# A nanobody against a LuxR-type helix-turn-helix protein

A tyrosine on a target loop sat at the centre of this site, with an acidic helix on one side and two arginines nearby. The target was an HTH luxR-type domain-containing protein from Synergistes jonesii, possibly a single domain of it, and the binder was a 117-residue nanobody. All structures and binding outcomes here were computed predictions, not measurements.

Target sequence: MEPIAAHRIMGDSASSGEDGRMYAHIELGPRQIQILALYAGGLTRPEIQKKLRISDKQMDIAEDKISDCFKEYDMRDCARKWKEETMKK

Starting nanobody: QVQLQESGGGLVEAGGSLRLSCLGSGLISSFNRVGWFRQAPGKEREFVASIRISSGSANYADSVKGRFTISRDNAKNTVYLQMSSLKPEDTAVYYCAGVDSNSRHVWGQGTQVTVSS

Co-folded model of the target and the binder:
Amino acid sequence: MEPIAAHRIMGDSASSGEDGRMYAHIELGPRQIQILALYAGGLTRPEIQKKLRISDKQMDIAEDKISDCFKEYDMRDCARKWKEETMKK
Amino acid sequence: QVQLQESGGGLVEAGGSLRLSCLGSGLISSFNRVGWFRQAPGKEREFVASIRISSGSANYADSVKGRFTISRDNAKNTVYLQMSSLKPEDTAVYYCAGVDSNSRHVWGQGTQVTVSS
């Protein structure tokens, strides 16, 4: 049973939505945006790589930049934060 | 499924150092990334650092950059968090977690770090 994981995922994005958006000025390129959108749509890494026709190395580089931008290790959490930022507009 | 177990927490004086370990019950190379998170009483859990297992490439929260180092030793099946220049604000339960290519993740049970002033 993994009860701790569910609690930890929920809280971080809500607290940073207003201030984090103002401070997160890392530019994301079109590839990173495509990857985030596909993660937000529920795709896994292999499915995204197949759809975008990108190598493991290209995917690693893109995900590492996304991870640094949102300060998250899980791409689904990055995608959630990204979607919340774009929806505030 | 690989399980993760943290160790190395404890009580340390401000300015001190501590190394946390995250041991996998199976191969940690089954994860894309392993990360460290922390949660202080009354606060939400926050990201501390993560590492890509294949390359060793690391990312850090701004609050720990320059003081903490994440690393992995695939031969020992362990991810480490070296904490230096510790502050009372670093007091928290520290958790390690791994995520694989199918967005499945596993969390450890946590280890307490207490930094006294």

Numbering runs sequentially along each chain, without an antibody scheme. At the start, that tyrosine, Y73, was surrounded by binder residues R33, F37, S50, A97, V99 and H105. The target's acidic helix carried D60, E63, D64, S67 and D68, while CDR3 reached toward target R45 and R76. Each variant was made from the best design so far and compared with it.

## The acidic helix and the R45 edge

In this model, R33->K/S101->K appeared to leave the binder worse at binding the target. In CDR1, R33 had formed a salt bridge with target D64. Lysine kept the charge but gave up that bridge, hydrogen bonding instead to target S67 and the Y73 backbone. In CDR3, K101 lost the backbone hydrogen bond to target R45. Binder N59 also lost its bond to S67, and binder F47 its contact with target K71. Either mutation could have contributed.

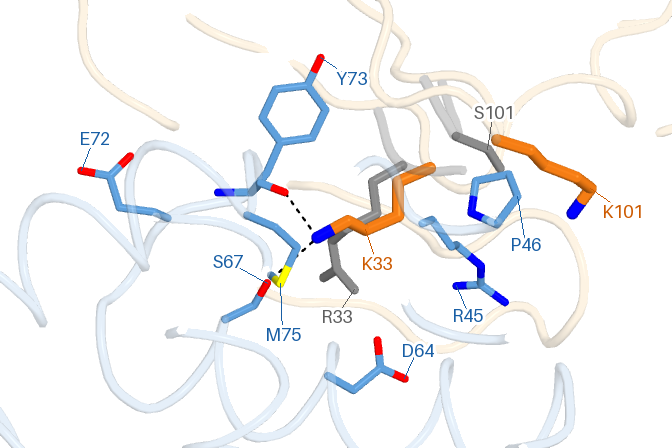
R33->K/S101->K near target R45, P46, D64, S67 and Y73, with old side chains gray, new ones orange and target residues blue. Dashes in these pictures mark polar contacts in a single prediction; the discussion ignores those that don't recur across predictions.

The expected effect of S57->I on affinity was essentially none. This CDR2 serine only grazed target D64, and isoleucine did the same, so the added hydrophobic bulk apparently found nothing to use. It was not kept.

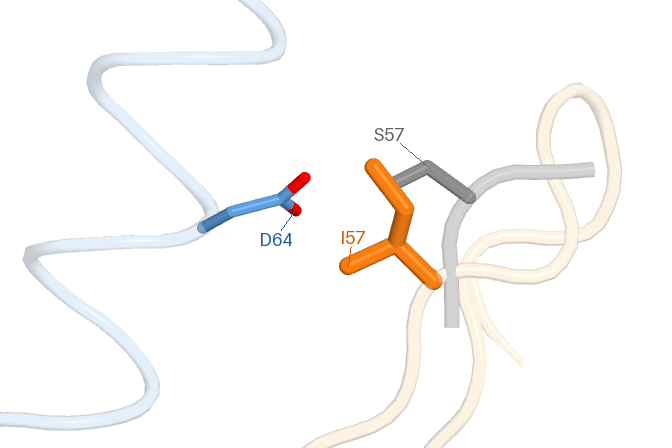
S57->I beside target D64.

## Around target Y73

In the V99->K variant, predicted recognition of the target was much poorer. This CDR3 valine had rested against target Y73, and with lysine the complex could no longer be placed reliably. A long, charged side chain probably suited this nonpolar contact badly, even with target D74 nearby.

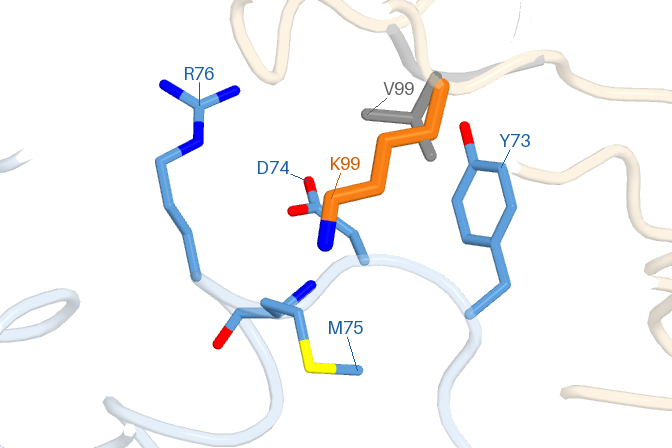
V99->K laid onto the earlier design's pose, with target Y73, D74, M75 and R76.

I read S54->G/H105->Y as a large loss for predicted binding. S54 in CDR2 had only brushed target D60, whereas H105 in CDR3 had hydrogen bonded to target Y73 and R76. No dependable pose emerged. The larger ring may have crowded those residues, although a more flexible CDR2 could also have mattered.

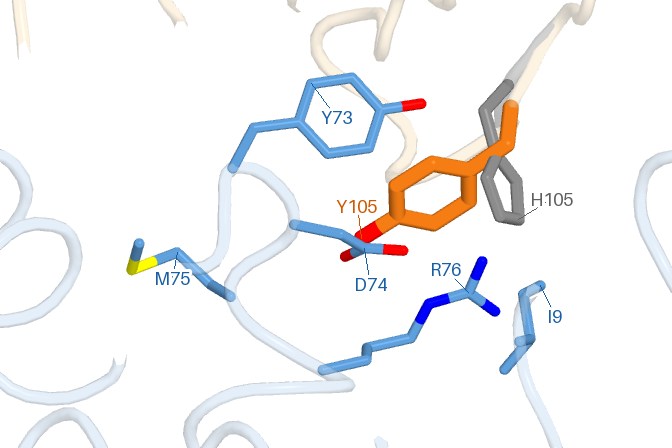
H105->Y laid onto the earlier design's pose, with target Y73, D74 and R76.

N32->S/R33->L/S50->P appeared, in the model, to make the binder far worse at binding, and its position on the target became uncertain. N32 in CDR1 had made little contact. Leucine could not reproduce the salt bridge from R33 to target D64, and proline at CDR2 position 50, beside target Y73, may have distorted the strand. Their shares could not be separated.

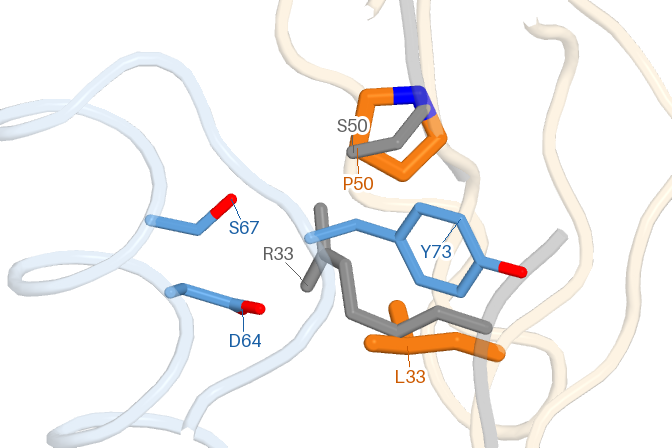
R33->L and S50->P near target D64, S67 and Y73.

For N102->S/H105->W, the computed effect on affinity was strongly detrimental, with no trustworthy pose. N102 in CDR3 had only skimmed target T44 and P46, while H105 had supplied hydrogen bonds. A second failure involving a large aromatic at 105 suggested limited room, though neither replacement was tested alone.

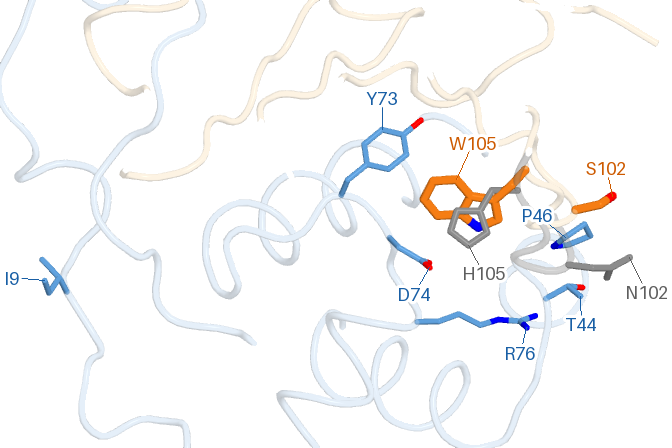
H105->W and N102->S near target T44, P46, Y73, D74 and R76.

With N32->Q/G98->W/S103->Q, modelled recognition was far poorer, and no convincing complex formed. In CDR3, G98 had lain at the fringe of target Y73, and S103 had sat against target R76 with a backbone hydrogen bond. All three residues grew. Tryptophan in place of glycine seemed the likeliest to disturb the loop, but that remained a guess.

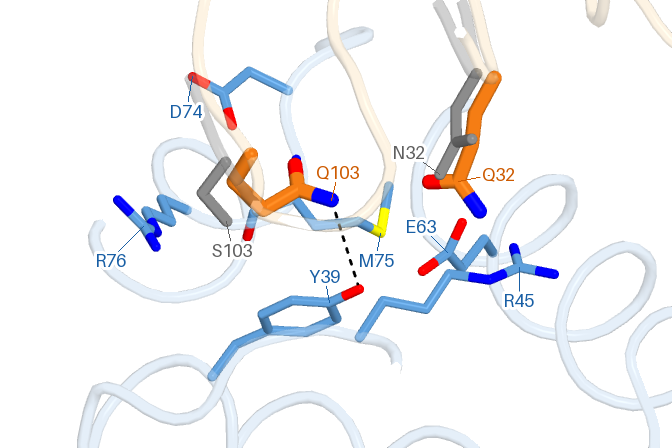
S103->Q and N32->Q near target R45, E63, D74 and R76.

As I saw it, A97->Y/G98->K was a severe loss for expected binding. Binder A97 had packed directly against target Y73, and this variant had no reliable pose. The small residues at the base of CDR3 plausibly left the space that the target's ring needed.

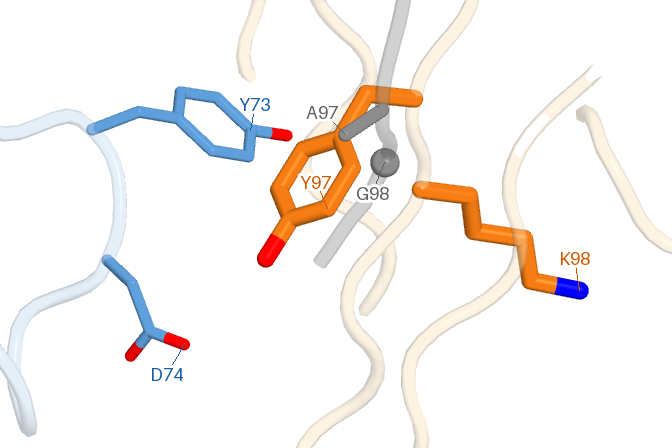
A97->Y/G98->K near target Y73 and D74.

## CDR3 and the helix-facing side of CDR2

The model suggested that S103->D left the binder worse at binding. An aspartate near target R76 might have offered a salt bridge, yet the pose became uncertain. Serine's contact had involved a backbone hydrogen bond and close packing, which a charged group may have upset, particularly with target D74 nearby.

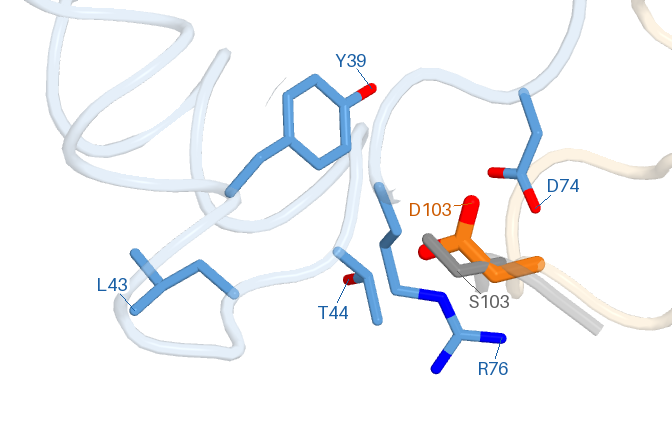
S103->D near target Y39, D74 and R76.

S57->A/V99->I/S101->K had no appreciable expected effect on affinity and was not carried forward. A57 remained marginal to target D64. I99 kept its contact with target Y73 and reached D74, consistent with a preference for a branched nonpolar residue. K101 lost the backbone bond to target R45 and put like charges close together, while binder S50 lost contact with Y73. Gains and losses may have cancelled. Evidently, lysine at 101 could be tolerated in some company.

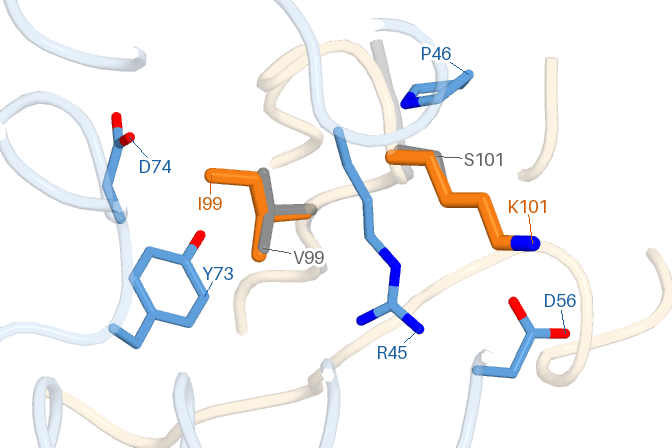
S101->K and V99->I near target R45, P46, Y73 and D74, with the old binder laid onto the new pose.

In the S50->L/N59->K/N102->L variant, predicted recognition was much poorer, without a credible pose. N59 in CDR2 had hydrogen bonded to target S67 and packed against D68. Lysine may have been too long for that role despite its complementary charge, and leucine at 50 put a branched group beside target Y73. No single cause could be assigned.

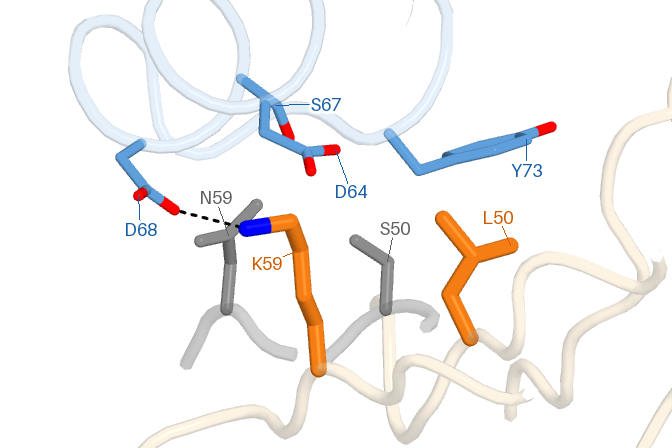
N59->K and S50->L near target D64, S67, D68 and Y73.

To my eye, H105->Q was a large gain for predicted binding. Histidine's hydrogen bonds to target Y73 and R76 gave way to packing against Y73 and a hydrogen bond to target D74. Binder V99 also gained contact with D74. A slender, flexible amide apparently fitted this spot better than the rings tried there. This became the best design so far.

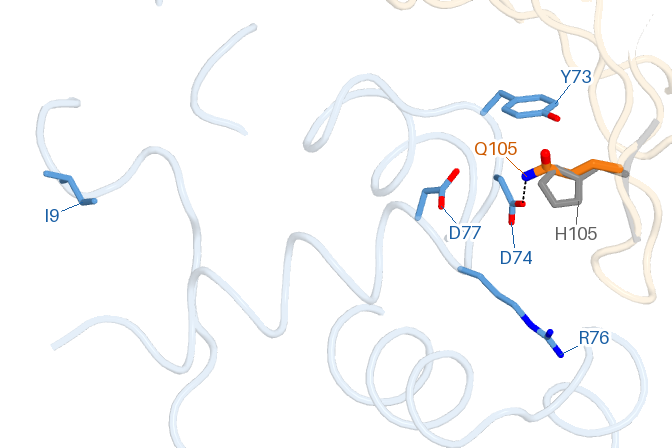
H105->Q near target Y73, D74, R76 and D77.

In the model, S57->Y/S101->N/N102->Y appeared to make the binder better at binding, and all three were kept. Y57 packed against target D64 and hydrogen bonded to D68, which serine, alanine and isoleucine had not done. N101 preserved the backbone bond to target R45, and Y102 settled against target T44 and P46. Elsewhere, binder N32 and N59 gained hydrogen bonds to target E63 and D68 respectively, and binder D62 formed a salt bridge with target K71. The tyrosines plausibly filled underused edges, but the credit belonged to the set.

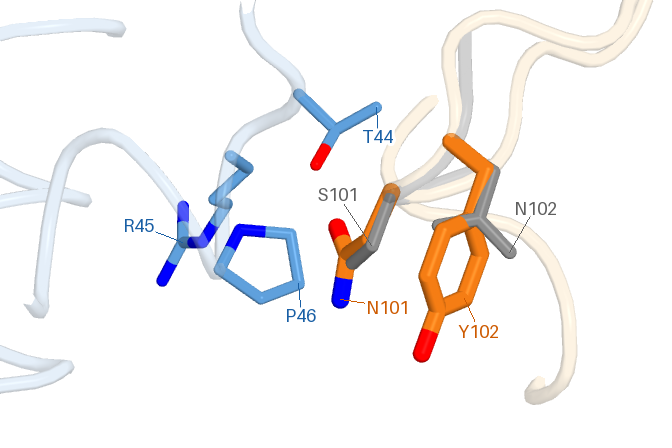
S101->N and N102->Y beside target T44, R45 and P46.

## CDR2 along the acidic helix

The predicted effect of R52->I/A97->P on affinity was heavily detrimental. R52 in CDR2 had formed salt bridges with target D60, E63 and D64. Isoleucine retained packing but could not pair with those charges, and P97 still touched target Y73. Binder R33 also lost its bridge to D64, and Y57 and N59 lost hydrogen bonds to the helix. New contacts, including binder S54 to target D60, did not compensate. Lost charge pairing seemed the likeliest cause, although proline was not excluded.

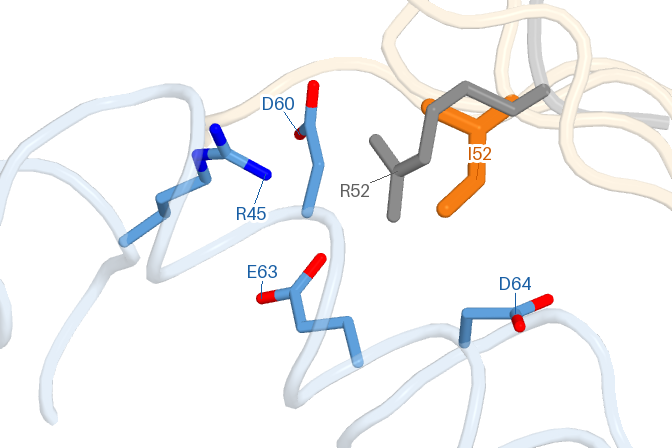
R52->I near target R45, D60, E63 and D64.

With A58->L, computed recognition was far poorer. This CDR2 alanine had scarcely reached target D68, and leucine made no consistent target contact, so its own contacts did not explain the drop. Binder F47, S50 and N59 lost packing against target E72, Y73 and S67 respectively, despite new hydrogen bonds elsewhere. The larger side chain may have shifted its neighbours.

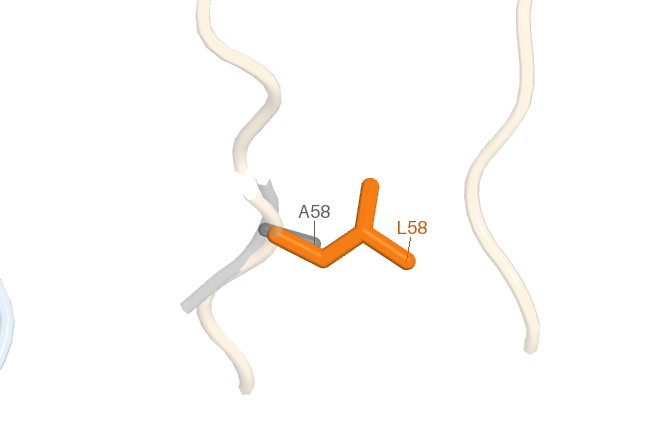
A58->L, with no target residue close enough to be drawn.

I took S50->Q/S55->G to be a gain for modelled binding, and both mutations were kept. Q50 maintained packing against target Y73 and added a hydrogen bond to target S67, something neither proline nor leucine could offer through its side chain. Binder R52 moved away from the like charge of target R45 but lost its bridge to E63, and N59 lost packing on S67. CDR2 position 55 had no stable target contact before or after, though glycine could have acted through loop shape.

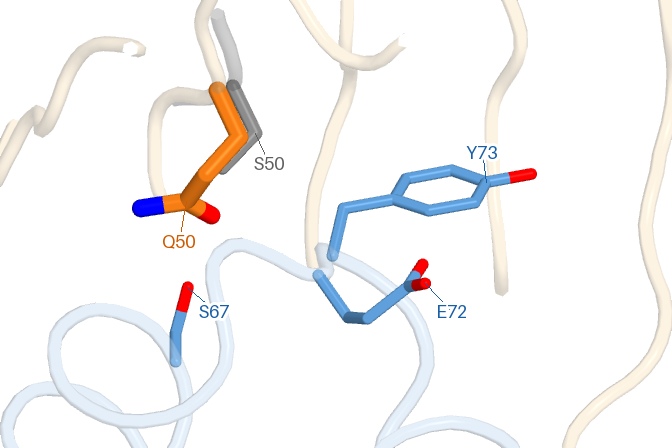
S50->Q near target S67, E72 and Y73.

## What the target wants from a binder

The best design overall carried S50->Q/S55->G/S57->Y/S101->N/N102->Y/H105->Q. It had a confidently modelled interface and was predicted to bind far better than the start.

Final nanobody: QVQLQESGGGLVEAGGSLRLSCLGSGLISSFNRVGWFRQAPGKEREFVAQIRISGGYANYADSVKGRFTISRDNAKNTVYLQMSSLKPEDTAVYYCAGVDNYSRQVWGQGTQVTVSS

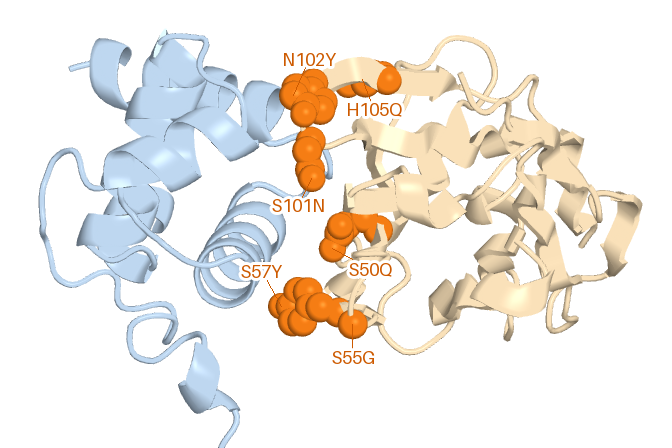
The final complex, with the target pale blue, the binder pale orange and side chains that differ from the start shown as orange spheres.

The predictions favored a snug pocket for target Y73, built from binder F37, small A97 and a branched nonpolar residue at 99, with glutamines at 50 and 105 reaching target S67 and D74. Glutamine at 105 was the only improvement isolated by a single mutation.

Along the acidic helix, they favored arginines at binder 33 and 52 pairing with target D60, E63 and D64, supported by hydrogen bonds from N32 and N59. At the edges, the favored set included tyrosines at 57 and 102 and backbone bonds from N101 and S103 to target R45 and R76. Framework F47 and Y60 held the target's K71–E72 stretch.

The predictions disfavored lysine at binder 99, aspartate at 103 and leucine at 58. On evidence from combined mutations only, they also argued against bulk at 97 and 98, large aromatics at 105, proline or leucine at 50, and replacing either arginine.